A phenylalanine on a short helix marks the binding site on this target, a DUF2284 domain-containing protein from Bacillota. The binder is a 65-residue minibinder. All structures and binding outcomes here come from computation, not measurement.

Target sequence: MNGKELIKLALDLGFADAAVIHTEDLVFVPNFRALCEENLCGKYGVNYACPPDCGTVAQMREKVLHWRQALVLQTMWDIDDPLDQAQIKPVKSQHNQLTRQLIDKAGEPGLMIGASGCSLCNPCAVTEEQPCRFPKLQYSCMSAYCIFVKDMAERCHMDYDCAPGITAFFSMYCFDERTL

Starting binder: MKKKIEEMTDEELEEVFGESPIMRRVIEVAKKHNIDLSLVIIQVLLQFPIRGGLDIPKESFEYLR

The two are predicted to dock like this:
């Protein structure tokens, strides 16, 4: 499936917008790793998809750059408080479910980057000192990759707002577009 | 008059977000690691999952886009 077909599929699935960019055009901000290392989300060291188990900033960047294209996916939601977890968690879960559905329908190898980190297990197997139960389905969030989401959205000509009202969330599918 | 986050001074950002315990923590991390405050706040609002709510009065959001 090529980039144009993937964009159409995304819109048909219910994404508000979708765009294809080159992975080399993504901006990585290594200092954003500090957000994870300071454990601001509570997931440091307790999820395989989060630091430190997910890898260094350099390793995570290399995982993205292994693929030539990124399909950027946007949903839009009516949310009073963009940091209220009671409103945000079900919305990000729905966004990530749509992202997985797209990747499954694309039927091609690639990398899922979620609107949030992996939530396939609760708790993550790392907390029980067991291997990841779903190593092929595991996914990290854009912050674990240190991807500058504002710059990405602007390159894709995607509107966003940080105020109460309409709130955007983003995910990504990194892939290689096959050419003949 | 409303401003975009990237147009706000650090003092304005701290005034708007500093009443949230979670965002005070974000501001502290940004300062400790020499990260542009507006950029880290936008990154958090768009993508980074933070425990708890923002807990800021709606009128404080008048500085947001």
């Amino acid at each position: 499936m090529n980039g144009k077909e993937l964009i159409k599929l995304a819109l048909d699935l219910g994404f508000a917008d979708a765009a294809v960019i080159h992975t080399e055009d993504l901006v990585f901000v290594p200092n954003f790793r500090a957000l994870c290392e300071e454990n601001l989300c509570g997931k440091y060291g307790v999820n395989y998809a989060c630091p430190p188990d997910c890898g260094t900033v350099a390793q995570m960047r290399e995982k993205v750059l292994h693929w030539r294209q990124a399909l950027v996916l946007q949903t839009m939601w009516d949310i009073d408080d963009p940091l209220d977890q009671a409103q945000i968690k079900p919305v990000k879960s729905q966004h990530n479910q749509l992202t997985r559905q797209l990747i499954d329908k694309a039927g091609e190898p690639g990398l899922m980057i979620g609107a949030s980190g992996c939530s396939l297990c609760n708790p993550c197997a790392v907390t029980e000192e067991q291997p990841c139960r779903f190593p092929k389905l595991q996914y990290s969030c854009m912050s674990a990759y240190c991807i500058f989401v504002k710059d990405m959205a602007e390159r894709c000509h995607m509107d966003y707002d940080c105020a109460p009202g309409i709130t955007a969330f983003f995910s990504m599918y990194c892939f290689d577009e096959r050419t003949l | 008059m409303k401003k975009k986050i990237e147009e706000m001074t650090d003092e304005e950002l701290e005034e708007v977000f500093g009443e949230s315990p979670i965002m005070r923590r974000v501001i502290e991390v940004a300062k400790k690691h020499n990260i542009d405050l507006s950029l880290v706040i936008i990154q958090v609002l768009l993508q980074f999952p933070i425990r708890g709510g923002l807990d800021i009065p709606k009128e404080s959001f008048e500085y947001l886009r």

Each step mutates the parent sequence, meaning the best design so far, and is compared with it. Mutated residues are the binder's, and the partners they touch are the target's.

## Step 1: Lys32, Phe61, Leu64

Lys32 forms a salt bridge with Glu38, Phe61 rests against Pro82, and Leu64 has no steady partner. What follows from histidine in place of both Lys32 and Phe61, with valine in place of Leu64?

Result: The variant ranks worse. The binder shifts and none of the new residues holds a contact, so the lost salt bridge and ring packing may both matter.

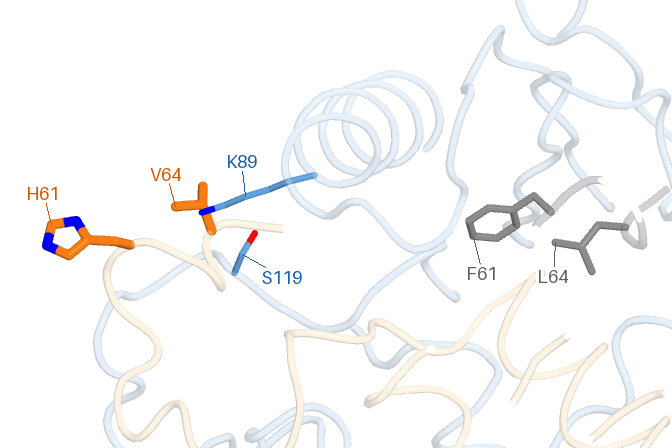
Histidine 61 and valine 64 (orange) with the overlaid old side chains (gray) and target Lys89 and Ser119 (blue). In every panel, a dashed line is a polar contact in that particular model; some don't hold up in repeat predictions, and the text doesn't count them.

## Step 2: Lys32, Phe61

Given those same contacts, how about arginine in place of Lys32 and glutamine in place of Phe61?

Result: This is predicted to be harmless, and the parent sequence stays. Arginine keeps the salt bridge while glutamine only grazes Asp80, suggesting that the charge matters more than the ring.

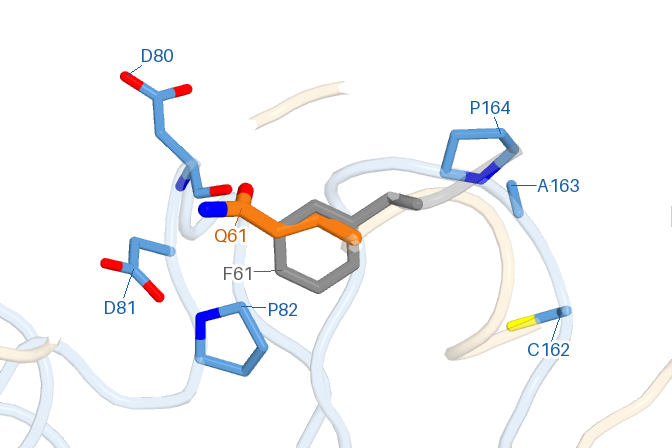
Glutamine in place of Phe61, with target Asp80, Asp81 and Pro82.

## Step 3: Val44, Leu54

Val44 touches Leu35, and Leu54 touches Leu83. What about serine in place of Val44 and phenylalanine in place of Leu54?

Result: The ranking hardly moves, so neither is kept. Serine nearly loses Leu35, while phenylalanine preserves the hydrophobic contact with Leu83.

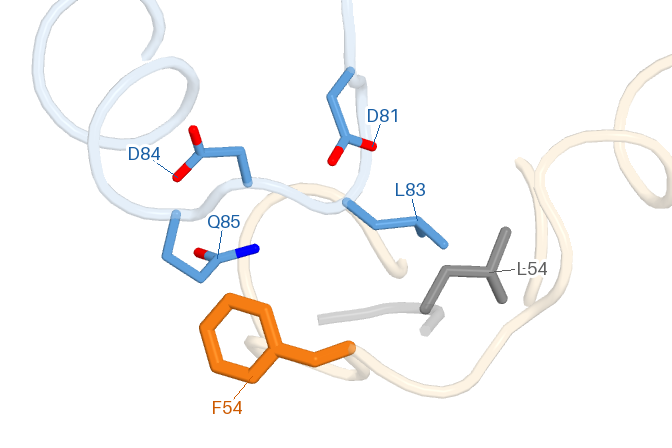
Phenylalanine in place of Leu54, with target Leu83 and Gln85.

## Step 4: Gln47, Ile50

On the third helix, Gln47 lies against Met142 and Val149, and Ile50 brushes Leu40 and Gln85. How do aspartate in place of Gln47 and glutamine in place of Ile50 fare?

Result: The pair is predicted to improve binding and enters the parent sequence. Aspartate hydrogen-bonds to the side chain and backbone of Ser143, which binder Gln43 now also bonds. Gln50 meets Ala115 and Phe169, and its backbone bonds to Lys92. The richer polar network probably helps.

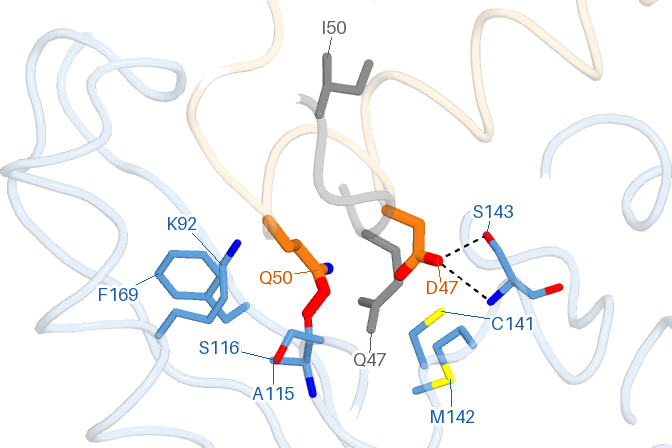
Aspartate 47 and glutamine 50, with target Lys92, Ser143 and Phe169.

## Step 5: Val40, Ile42, Gln43

Val40 touches Leu35 and Ile42 touches Lys150. Gln43 rests on Phe32 and bonds to Ser143 and the backbone of Ile147 and Val149. What happens with methionine in place of Val40, tyrosine in place of Ile42 and isoleucine in place of Gln43?

Result: Affinity is expected to fall sharply. Methionine keeps Leu35 and tyrosine bonds to Asp161, but binder Glu6 loses its salt bridge to Lys150. Isoleucine cannot make glutamine's hydrogen bonds, a likely cost.

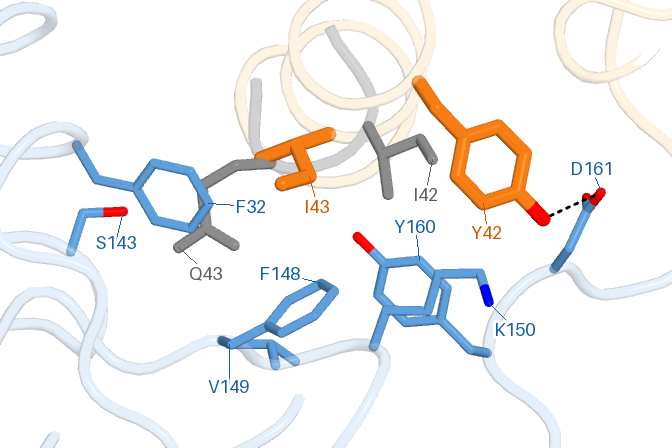
Tyrosine 42 and isoleucine 43, with target Phe32, Lys150 and Asp161.

## Step 6: Gln43, Phe48, Arg65

Gln43 holds those bonds, Phe48 touches Leu35 and Cys41, and Arg65 lies along Asp161 and Pro164, bonding to the Cys162 backbone. What of leucine in place of Gln43, methionine in place of Phe48 and histidine in place of Arg65?

Result: These are predicted to be harmful. The binder shifts, methionine trades Leu35 for Leu40, and histidine keeps similar partners. Leucine retains only Phe32, again implicating the missing hydrogen bonds.

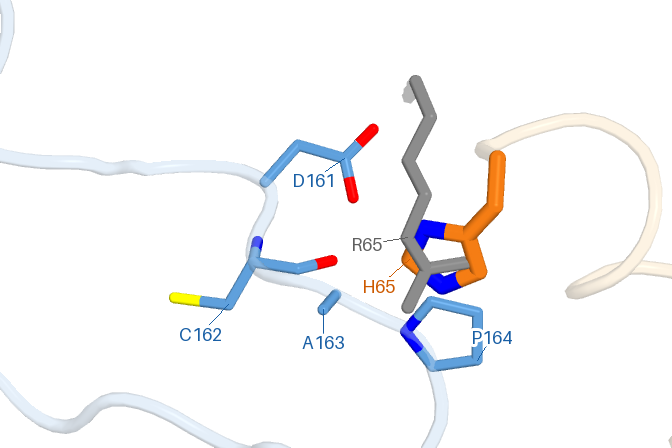
Histidine in place of Arg65, with target Asp161, Cys162 and Pro164.

## Step 7: Ile42, Gln43, Leu46

Beside Ile42 on Lys150 and the hydrogen-bonded Gln43, Leu46 nestles against Val149, Lys150 and Tyr160. What does leucine in place of both Ile42 and Gln43 do, with tyrosine in place of Leu46?

Result: The design ranks far worse. Leu42 has no steady partner, Leu43 keeps only Phe32, and tyrosine only Tyr160. Polar and hydrophobic losses probably add up.

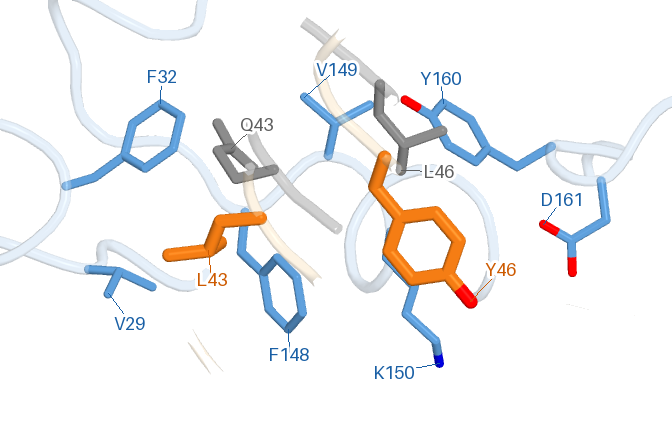
Leucine 43 and tyrosine 46, with target Phe32, Val149 and Tyr160.

## Step 8: Arg25, Arg51, Pro57

Arg25 bonds to the Glu38 backbone and touches Leu40, Arg51 touches Cys41, and Pro57 skims Leu83. How about leucine in place of Arg25, lysine in place of Arg51 and arginine in place of Pro57?

Result: They are predicted to impair binding. The packing persists, but leucine cannot bond to Glu38, which may explain the drop.

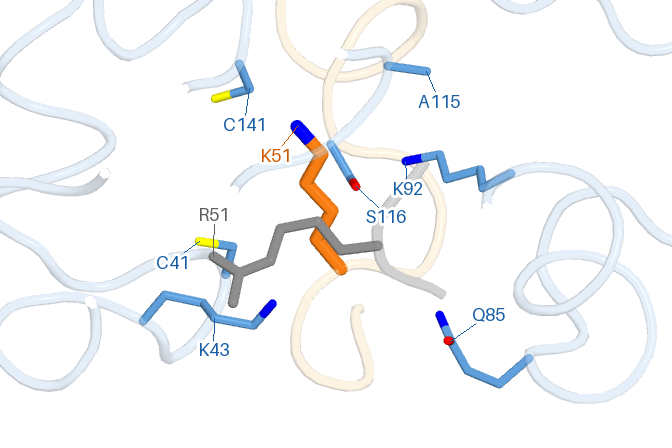
Lysine in place of Arg51, with target Cys41 and Ser116.

## Step 9: Glu6, Lys32, Gln43

Glu6 pairs with Lys150, Lys32 pairs with Glu38, and Gln43 bonds to the loop around Val149. What comes of lysine in place of Glu6, glutamine in place of Lys32 and alanine in place of Gln43?

Result: A large loss of affinity is predicted, and no reliable complex emerges. Removing these polar links together is a plausible cause.

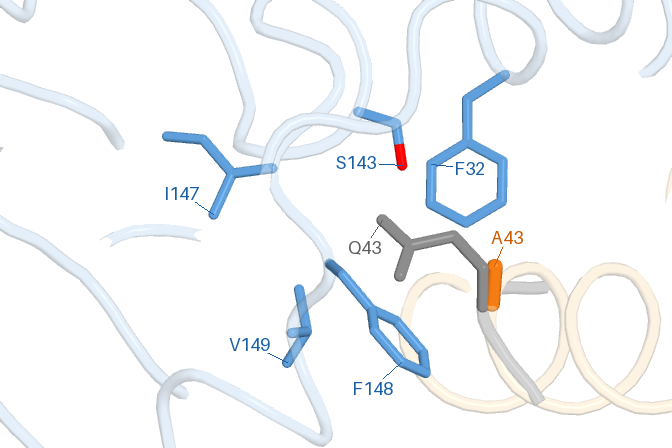
Alanine in place of Gln43, overlaid on the earlier pose, with target Phe32, Ser143 and Val149.

## Step 10: Arg25, Val29, Ile42

Arg25 and Val29 both meet Glu38 and Leu40, Val29 also meets Ala34, and Ile42 touches Lys150. What about tryptophan in place of Arg25, histidine in place of Val29 and leucine in place of Ile42?

Result: This ranks far worse, with no dependable placement. The rings may crowd the target, though contacts cannot confirm it.

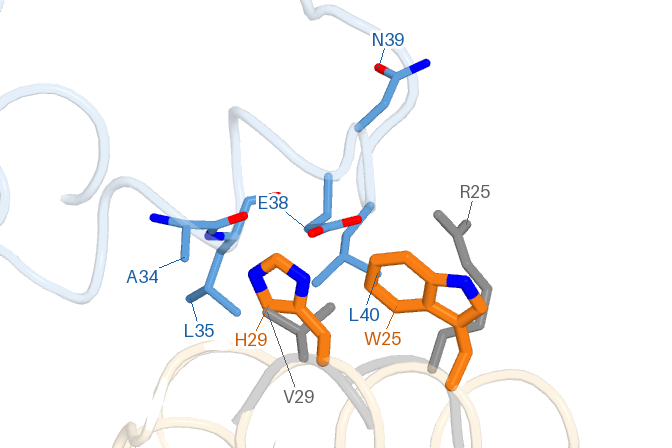
Tryptophan 25 and histidine 29, overlaid on the earlier pose, with target Ala34, Glu38 and Leu40.

## Step 11: Lys32, Arg65

Lys32 pairs with Glu38, and Arg65 follows Asp161, Cys162 and Pro164. How do leucine in place of Lys32 and glutamate in place of Arg65 compare?

Result: The mutations are expected to reduce affinity. Leucine forfeits the salt bridge, and glutamate touches only Asp161, whose like charge may repel it.

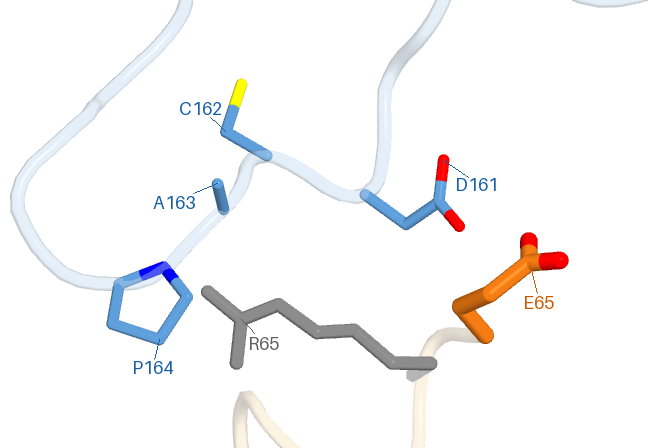
Glutamate in place of Arg65, with target Asp161 and Pro164.

## Step 12: Leu39, Val40, Arg51

Leu39 touches target Val29, Phe32 and Phe148, Val40 touches Leu35, and Arg51 touches Cys41. What follows from alanine in place of both Leu39 and Val40, with histidine in place of Arg51?

Result: The trio is predicted to be helpful and joins the parent sequence. Ala39 keeps both phenylalanines, Ala40 makes only light contact, and histidine adds Ser116. Binder Val29, His33 and Ile35 gain contacts, so less bulk may let the helices settle closer.

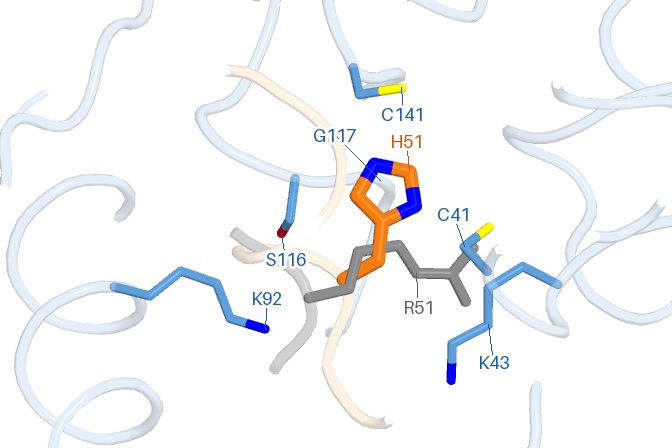
Histidine in place of Arg51, with target Cys41 and Ser116.

## Step 13: Val29, Arg65

Binder Val29 now meets Ala34, Leu35 and Glu38, while Arg65 still follows Asp161, Cys162 and Pro164. What of alanine in place of Val29 and methionine in place of Arg65?

Result: Predicted binding is about level, and the parent sequence stands. Alanine keeps only Glu38, but methionine lines Cys162, Ala163 and Pro164, perhaps compensating.

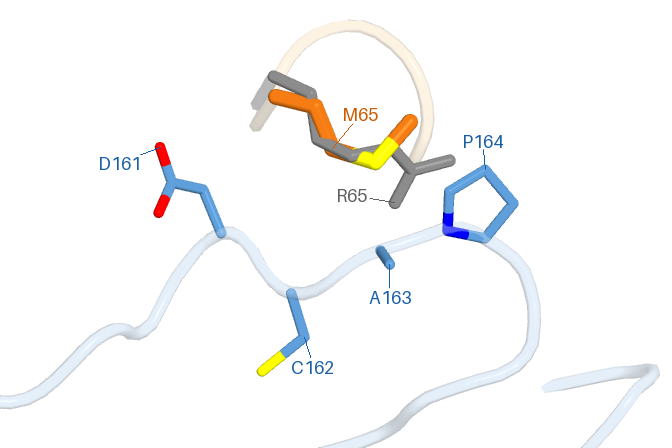
Methionine in place of Arg65, with target Cys162, Ala163 and Pro164.

## Step 14: Ala40, Phe48, Arg65

Ala40 grazes Phe32 and Leu35, Phe48 sits among Leu35, Leu40, Cys41 and Ser143, and Arg65 adjoins Asp161. How about aspartate in place of Ala40, leucine in place of Phe48 and glutamate in place of Arg65?

Result: They are predicted to be very harmful, leaving no trustworthy pose. A charge facing hydrophobic residues and a less filled pocket could both contribute.

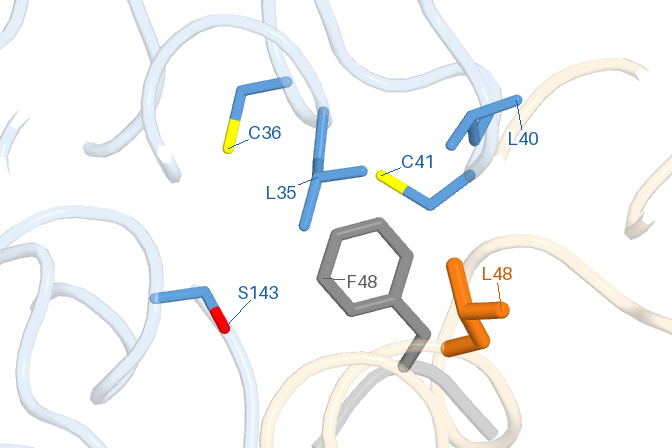
Leucine in place of Phe48, overlaid on the earlier pose, with target Leu35, Leu40 and Cys41.

## Step 15: Leu46, Leu64

Leu46 contacts Val149, Lys150 and Tyr160, and Leu64 contacts Asp161. What happens with phenylalanine in place of Leu46 and tyrosine in place of Leu64?

Result: The pair ranks worse. Tyrosine adds Tyr160, but phenylalanine only brushes that residue and loses its other partners, suggesting a ring fits poorly at 46.

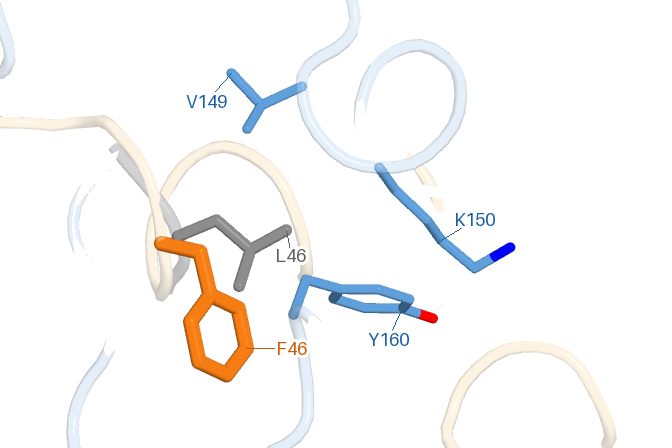
Phenylalanine in place of Leu46, with target Val149, Lys150 and Tyr160.

## Step 16: Ile35, Leu46, Gly53

Ile35 touches Asn31 and Phe32, Leu46 retains those partners, and Gly53 skims Gln85. What about phenylalanine in place of Ile35, lysine in place of Leu46 and glutamate in place of Gly53?

Result: This is predicted to impair binding severely. Phenylalanine trades Phe32 for Leu35, and glutamate meets Gln85. Lysine bonds to the Tyr160 backbone but loses Lys150, possibly through charge repulsion.

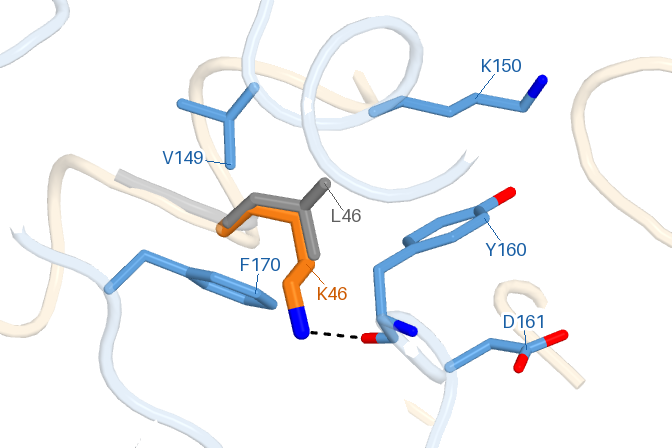
Lysine in place of Leu46, with target Val149, Lys150 and Tyr160.

## Step 17: Ala40, Ile42

Ala40 lightly meets Phe32 and Leu35, and Ile42 leans on Lys150. How do glycine in place of Ala40 and aspartate in place of Ile42 fare?

Result: Predicted affinity drops steeply. The binder shifts, aspartate bonds to Tyr160, and binder Glu6 loses Lys150. Glycine may loosen the helix, while aspartate removes a hydrophobic contact.

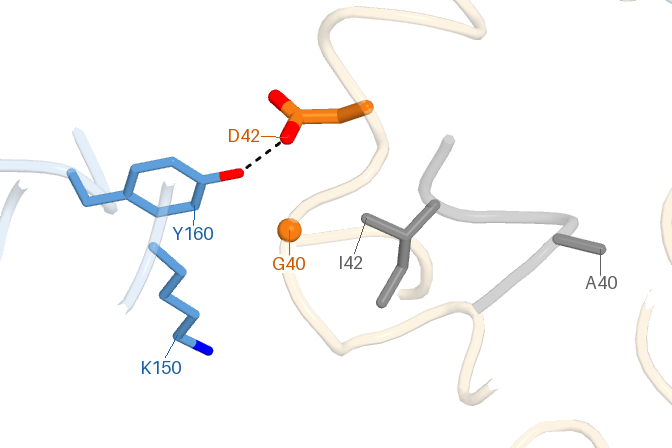
Glycine 40 and aspartate 42, with the old binder overlaid on the new pose, and target Lys150 and Tyr160.

## Step 18: Pro49, Ile56

Pro49 and Ile56 both touch Leu83. What comes of glutamine in place of Pro49 and valine in place of Ile56?

Result: The pair is expected to enhance affinity and is kept. Valine holds Leu83 and glutamine only skims that loop, while binder Gln50 gains a bond to the Ala168 backbone. Removing proline may relax the helix.

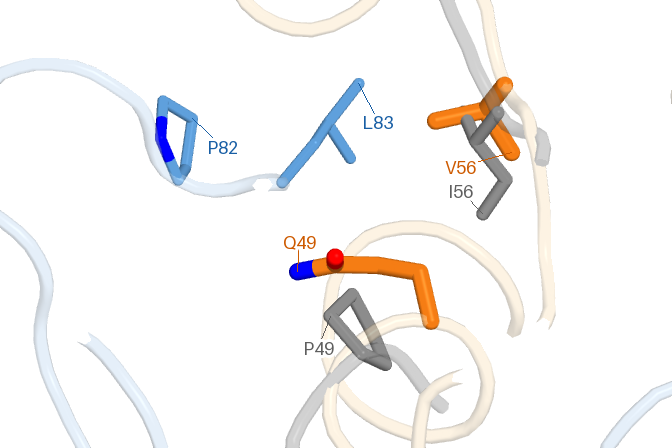
Glutamine 49 and valine 56, with target Pro82 and Leu83.

## What the target wants

The best design combines steps 4, 12 and 18 and ranks far better than the start, with a confidently predicted interface.

Final binder: MKKKIEEMTDEELEEVFGESPIMRRVIEVAKKHNIDLSAAIIQVLLDFQQHGGLDVPKESFEYLR

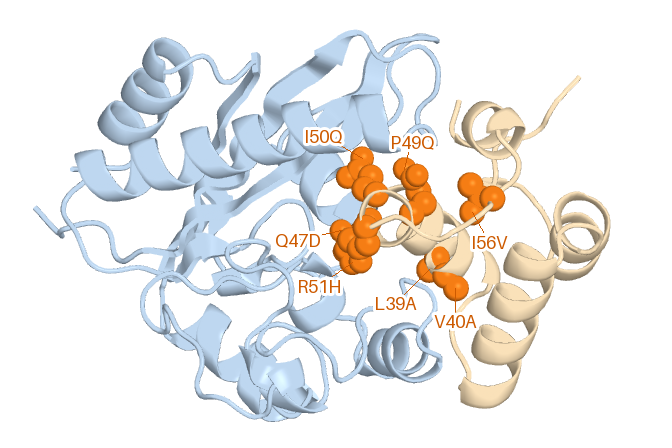
The final complex, with the target pale blue, the binder pale orange and mutated side chains as orange spheres.

Since mutations came in groups, single-position preferences are inferences. The predictions favor a polar core on the binder's third helix: Gln43 and Asp47 bonding around target Ser143, and Gln50 reaching the Ala168 backbone. Around it they favor Ile42 and Leu46 against target Lys150, Phe48 against target Leu35, alanines at 39 and 40, and His51 by target Cys41. At the rim, they favor Glu6 opposite target Lys150, and Arg25 and a positive residue at 32 near target Glu38, although the final model lacks the Lys32 salt bridge.

They disfavor nonpolar residues at 43, rings or lysine at 46, replacing Ile42 or Phe48, glycine, aspartate or methionine at 40, and glutamate at 65.